# Side-chain edits in a minibinder against a DUF3293 protein

The target was a DUF3293 domain-containing protein from Actinomycetospora.

Target sequence: MPDPSGPPPRDERLAGYRRAQVVFTRPDGGRLTVRPAARPGPYPCGASPVHVLTAHNPGPERPGDAENRRRQRALEADLAAAGLTVVRAVASAPDGTHAEESAAVVGWDDAAALALARRHGQDALFRWSAEAWEVVPCDGGPPLRSGWTVERG

Starting binder sequence: SVDRIFREIRSYSTVADVRRAFDEYVRLNSSSKVLSSDDGKMRRIKSRFDKAAAAGDLAKAKFANKKLVLYHALMAD

Predicted complex (target, then binder):
């Protein structure tokens, strides 16, 4: 059984984030899908950014589903303790594969979001604002910026 | 717009004015399934607001009001 020779390089992992879509689940079961694109799309939250974080698969780790869910609940508890309302989301490849449960919050401090993502061992978080859809590396590298589209379902 | 509503919330100098704004926002958007959802998120937002208001904490009351507006803006139909 051939295995990969180790985790992909940093730039390859970040490129995966850059291609990802994020689906937010509305309380009535509807969806809001944000995908990277060449030009900016609509943005609903004024000057306040959205941060999307996950606790799944920290660093090189690939735990089973139960452990990933446990890590995600711990992340959600950290966000709630900070006074934030968590909107559940799913980050995935464009075709829906490689899905990871995620947590979105609105109007949170950029440095705090980054510190929490680092604490949960993540390579990056997503930041969505009126100006850009961004992949923000947790190692302090420059954000990878793009436009976006929004699909409601 | 969210930015205009935020400027209004920022302008209030009493918890009573912030409470009126909070209640009015909920009332004006009463047809929204987001704000009437039974998934606990609205209860949590309101609980945080009520706690801040009972404590007379103007800044925390404004923060909770802003979170209501942002949650609705993100999730609205």
């Amino acid at each position: 059984m051939p295995d990969p020779s180790g985790p992909p390089p940093r730039d390859e992992r970040l490129a995966g984030y850059r291609r990802a879509q994020v689906v937010f689940t509305r309380p009535d079961g509807g969806r809001l899908t944000v995908r990277p694109a060449a030009r900016p799309g609509p943005y609903p939250c004024g000057a306040s950014p959205v941060h999307v974080l996950t606790a799944h698969n920290p660093g090189p780790e690939r735990p089973g589903d139960a452990e990933n869910r446990r890590r995600q609940r711990a992340l959600e508890a950290d966000l709630a303790a900070a006074g934030l309302t968590v909107v559940r989301a799913v980050a995935s490849a464009p075709d829906g594969t490689h899905a990871e449960e995620s947590a979105a919050v609105v109007g949170w401090d950029d440095a705090a979001a980054l510190a929490l993502a680092r604490r949960h061992g993540q390579d990056a978080l997503f930041r969505w604002s009126a100006e850009a859809w961004e992949v923000v590396p947790c190692d302090g590298g420059p954000p990878l910026r793009s436009g976006w589209t929004v699909e409601r379902g | 717009s969210v930015d205009r509503i935020f400027r209004e919330i920022r302008s209030y100098s009493t918890v009573a004015d912030v409470r009126r704004a909070f209640d009015e926002y909920v009332r004006l958007n009463s047809s929204s399934k987001v704000l009437s959802s039974d998934d606990g998120k609205m209860r949590r937002i309101k609980s945080r607001f009520d706690k801040a208001a009972a404590a007379g904490d103007l800044a925390k009351a404004k923060f909770a009001n802003k979170k209501l507006v942002l949650y609705h803006a993100l999730m609205a139909d």

All structures were computed rather than measured, so every effect on binding is a prediction.

## Contacts with target P27, V87 and the C45 loop

The first design carried M75Y and was predicted to bind far more weakly than the starting binder. Binder M75, in helix 4, had rested against target R26, P27 and V87, whereas the tyrosine variant could not be placed reliably on the target. A rigid aromatic ring may fit poorly where flexible methionine could adapt.

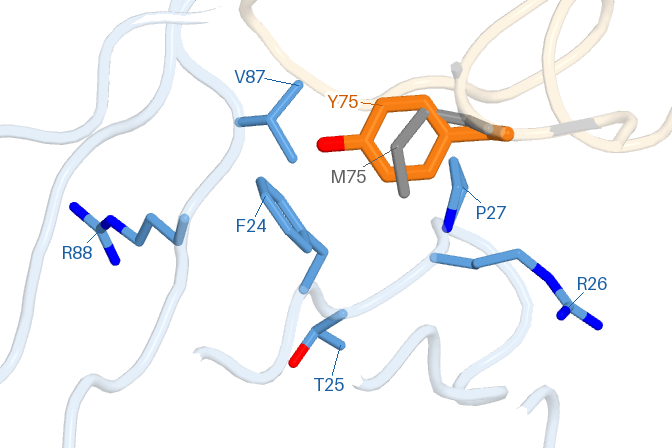
M75Y overlaid on the earlier pose near target R26, P27 and V87, with the old side chain gray, the new one orange and target residues blue. Each close-up shows one of several predicted models, with close polar atoms joined by dashes; only those that persist from model to model count as bonds in the text.

Predicted affinity decreased following V2I in helix 1. Isoleucine touched target C45 as valine had, but neighboring binder D3 lost its contact with target G46 and its hydrogen bond to the A47 backbone. In this background, the added bulk may have nudged D3 away from the loop.

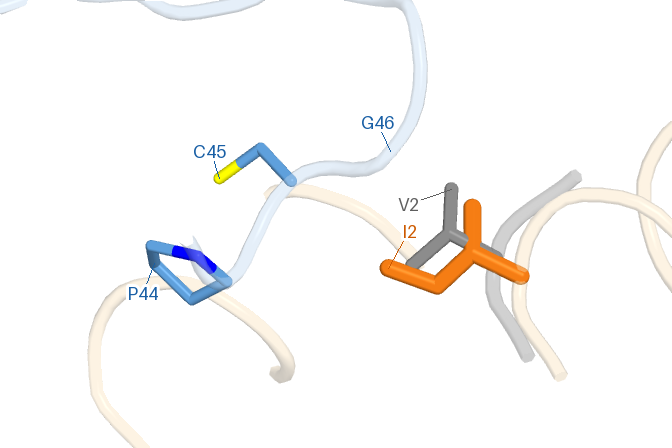
V2I beside target P44, C45 and G46.

For Y71D, the prediction was a large reduction in binding. The ring of binder Y71, in helix 4, had covered target T85 and V87, and with aspartate no dependable binding mode emerged. A short, charged side chain is probably a poor cover for this largely nonpolar patch.

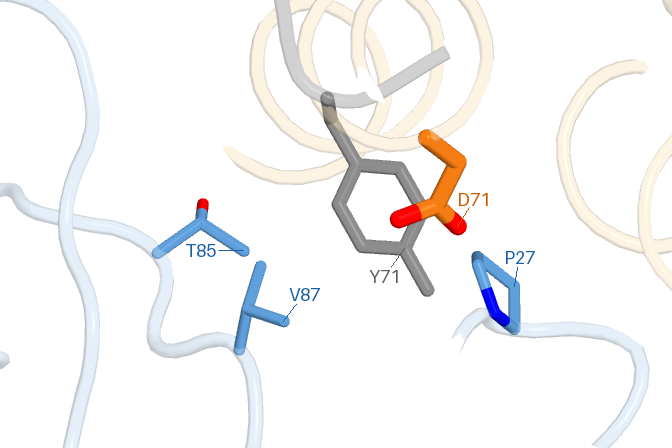
Y71D with target P27, T85 and V87.

D3M, in helix 1, strongly disfavored modeled binding. Binder D3 had touched target G46 and hydrogen-bonded to the A47 backbone, while the variant's placement was uncertain. Methionine is a poor hydrogen-bond acceptor and probably could not replace the carboxylate.

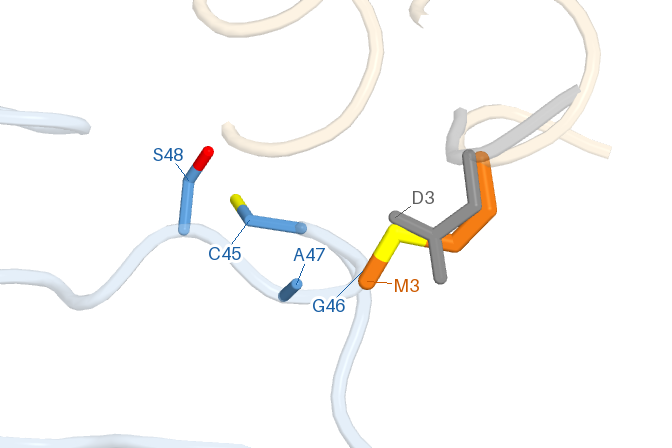
D3M overlaid on the earlier pose along target C45, G46, A47 and S48.

The S37R design was predicted to bind more weakly than the incumbent, still the starting binder. Serine in this binder loop had touched target P27, and arginine reached both P27 and D28. The wider contact did not explain the decline.

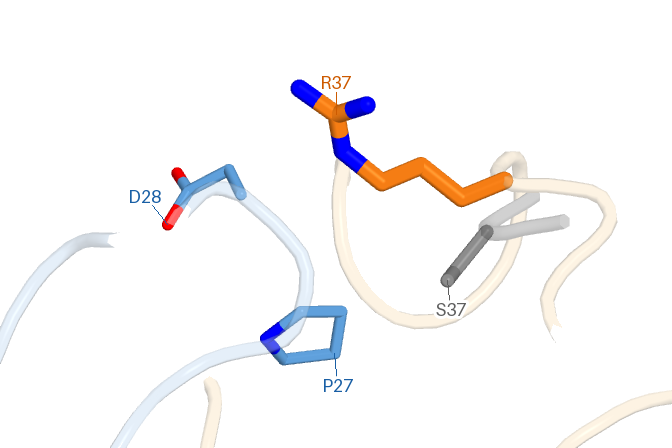
S37R next to target P27 and D28.

## The target's V86 backbone and the P27 and C45 loops

Following K41N in helix 3, computed affinity increased, and the edit was carried forward. Like lysine, asparagine lay against target T85 and hydrogen-bonded to the V86 backbone, although binder S37 lost contact with target P27. These contacts did not account for the gain, but a shorter side chain may give up less freedom in making such a bond.

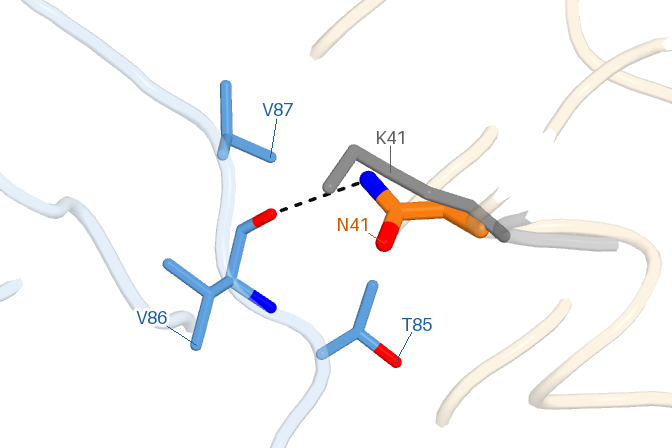
K41N with target T85, V86 and V87.

M75D was predicted to reduce binding sharply relative to the new incumbent. Methionine had contacted target R26, P27 and V87, but the aspartate variant had no well-defined position on the target. Any attraction to target R26 apparently could not make up for the lost nonpolar surface.

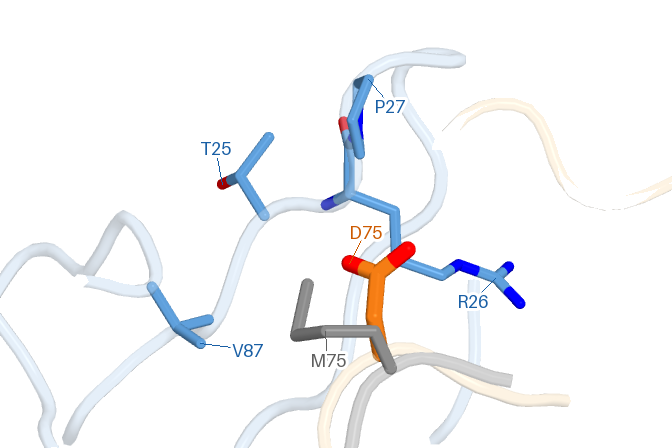
M75D among target T25, R26, P27 and V87.

M75S strongly disfavored predicted binding. In place of methionine's contacts, serine offered only a backbone hydrogen bond to target R26, and binder L74 drew away from target C45. Because serine is neutral, this suggested that losing the long hydrophobic side chain was costly even without an added charge.

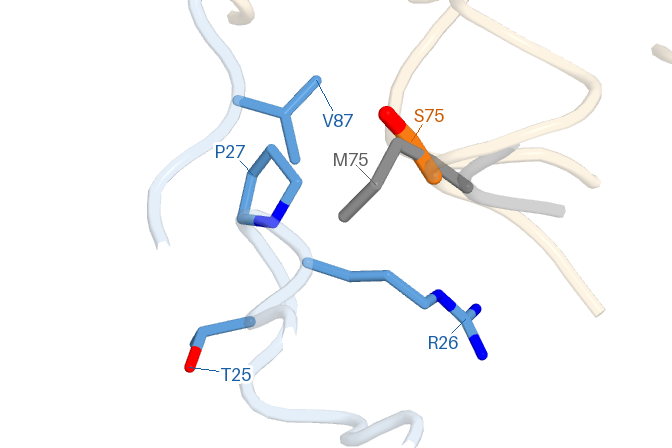
M75S among target T25, R26, P27 and V87.

Evaluated on the K41N background, V2I was predicted to bind about as strongly as the incumbent and was not kept. Valine here touched target C45 and G46, and isoleucine only C45. This time binder D3 lost no contacts, which may explain the milder result.

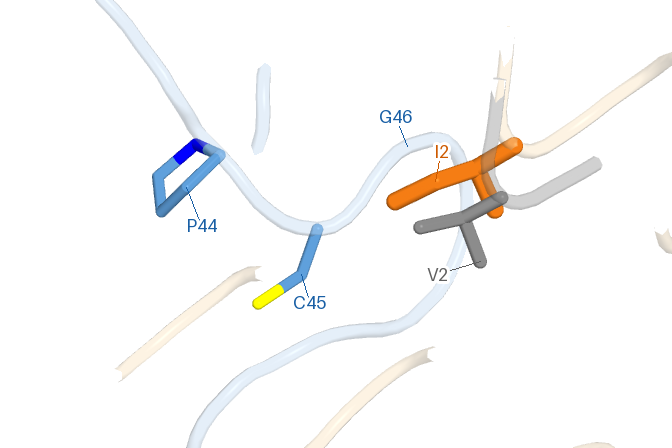
V2I near target P44, C45 and G46.

With M75Y on that same background, predicted affinity fell steeply. Methionine's fit against target R26, P27 and V87 again gave way to an uncertain binding mode. Together, the variants at this position implied a need for both nonpolar length and a slender shape.

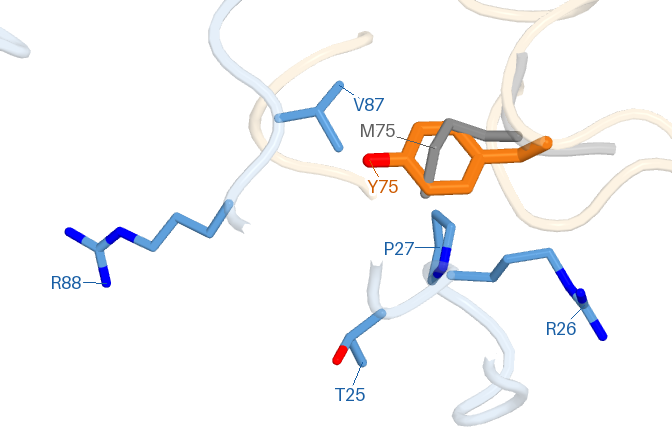
M75Y overlaid on the earlier pose near target R26, P27, V87 and R88.

For D39E, the prediction was essentially unchanged binding, and the incumbent stayed. Aspartate in this binder loop had only grazed target P27, and glutamate made no lasting contact. A close approach of like charges between binder D77 and target D28 also disappeared, without evident benefit.

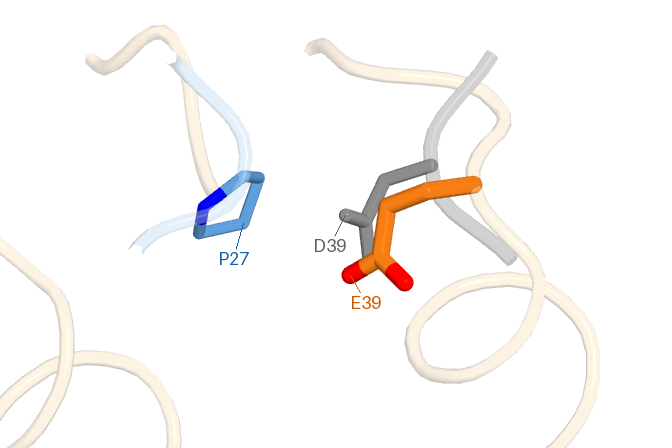
D39E and target P27.

D3N heavily disfavored computed binding. Aspartate had engaged target G46 and the A47 backbone, whereas the asparagine variant could not be positioned with confidence. The two side chains are nearly the same size, so this result and D3M pointed to the charged carboxylate, a strong acceptor for backbone NH groups, as the important feature.

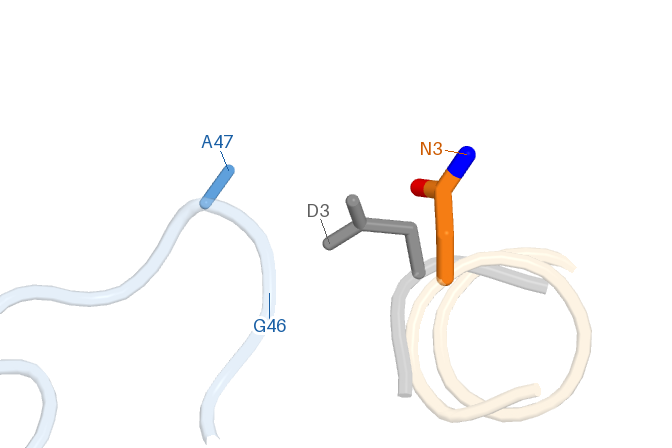
D3N overlaid on the earlier pose beside target G46 and A47.

## The surface around target V106 and the interface rim

The L70F design was expected to bind about as strongly as the incumbent and was not adopted. Binder L70, in helix 4, had met target C45, S48 and V106. Phenylalanine left S48 and additionally reached target V50, V87, A104 and V105 as the binder shifted.

In the shifted arrangement, binder F6 met target V106, binder V34 moved from target P27 to R26, and binder D39 formed a salt bridge with that arginine. Binder K33 and N41 lost their contacts with target D28 and T85, respectively. The gains and losses may have canceled.

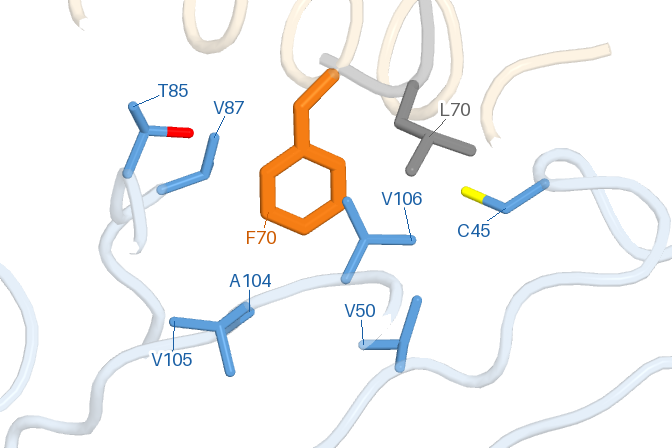
L70F with target C45, V50, V87, A104, V105 and V106.

Predicted affinity rose following D39N, which joined K41N in the incumbent. Where aspartate had only brushed target P27, asparagine settled against it. A neutral amide is probably easier to hold against a proline ring than a carboxylate, consistent with the lack of gain from glutamate.

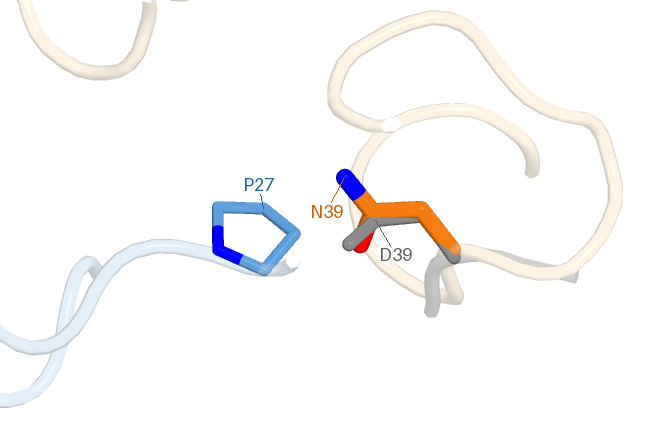
D39N and target P27.

K46R was predicted to leave binding about the same and was not retained. Neither lysine nor arginine at this helix 3 position made persistent contact with the target, so exchanging one positive side chain for another presumably mattered little.

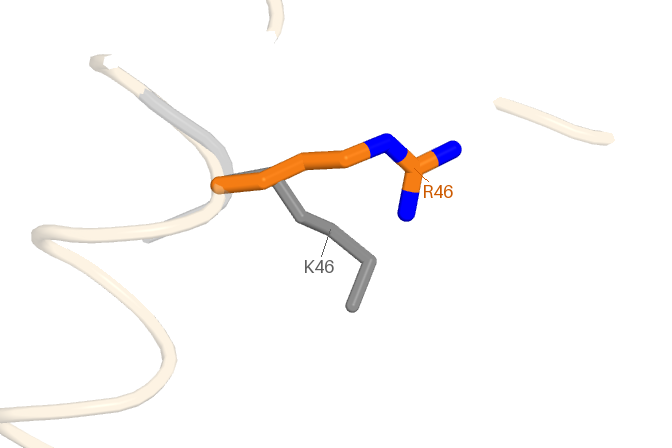
K46R, with no target residue near enough to be drawn.

L70I disfavored modeled binding. Isoleucine kept leucine's contacts with target S48 and V106 but lost C45, which both leucine and phenylalanine had reached. Branching closer to the backbone may have prevented it from spanning this surface.

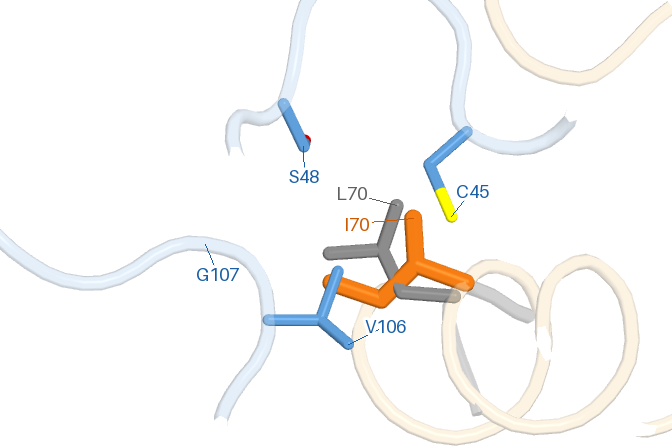
L70I with target C45, S48, V106 and G107.

The K67Q design was predicted to bind far more strongly than the incumbent and replaced it. Binder K67, in helix 4, had hydrogen-bonded to the backbone of target V106 and G107. Glutamine kept the V106 bond and gave up G107, while lying against target L84 and bonding to both the backbone and side chain of T85. Its amide can donate and accept hydrogen bonds, which probably let it bridge these target segments.

Nearby, binder F63 gained contact with target G83 and L84, and binder R48 exchanged a hydrogen bond to the target backbone at G83 for one at A80. Binder V2 lost contact with target G46.

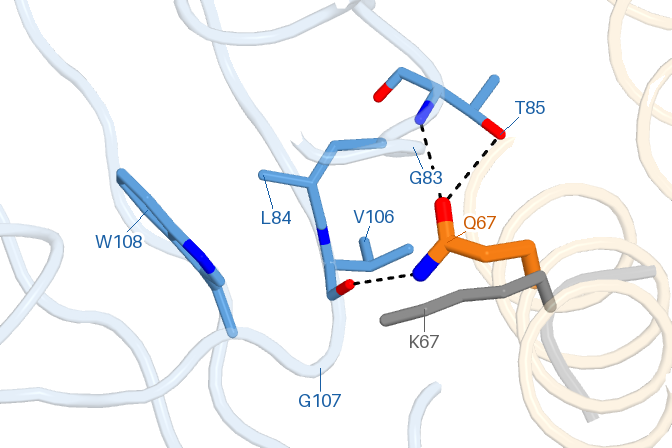
K67Q with target G83, L84, T85, V106 and G107.

## The interface as a whole

The best design combined D39N/K41N/K67Q. It was predicted to bind far more strongly than the start, and its interface was modeled with confidence.

Final binder sequence: SVDRIFREIRSYSTVADVRRAFDEYVRLNSSSKVLSSDNGNMRRIKSRFDKAAAAGDLAKAKFANKQLVLYHALMAD

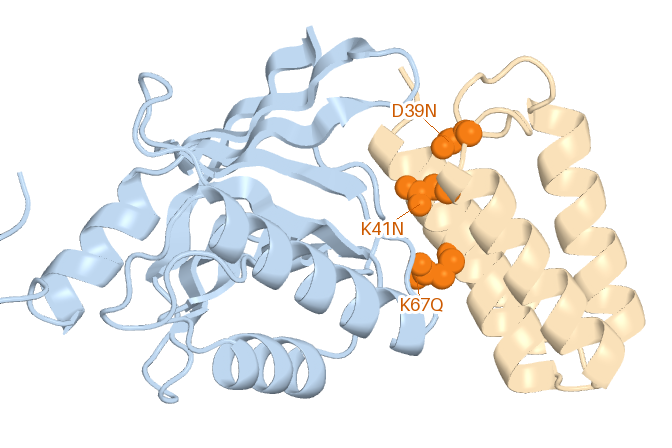
The final complex, with the target pale blue, the binder pale orange and side chains that differ from the start as orange spheres.

The predictions favor a binder whose helix 4 presents a nonpolar face to the target. They call for methionine at position 75 against target R26, P27 and V87, and tyrosine at 71 over target T85 and V87. Position 70 is best served by a side chain that reaches both target C45 and V106, as leucine and phenylalanine did.

Around that face, they favor hydrogen bonds to the target backbone: from binder D3 to target A47, from binder N41 to target V86, and from binder Q67 to target T85 and V106. Neutral asparagine also suits binder position 39, beside target P27. Replacing a charge with an amide was thus favored at binder positions 39, 41 and 67, but strongly disfavored at 3.

The predictions argue most against tyrosine, aspartate or serine at binder position 75, aspartate at 71, and loss of the carboxylate at 3. Isoleucine at 70 and arginine at 37 carry smaller predicted penalties, and isoleucine at 2 is at best neutral.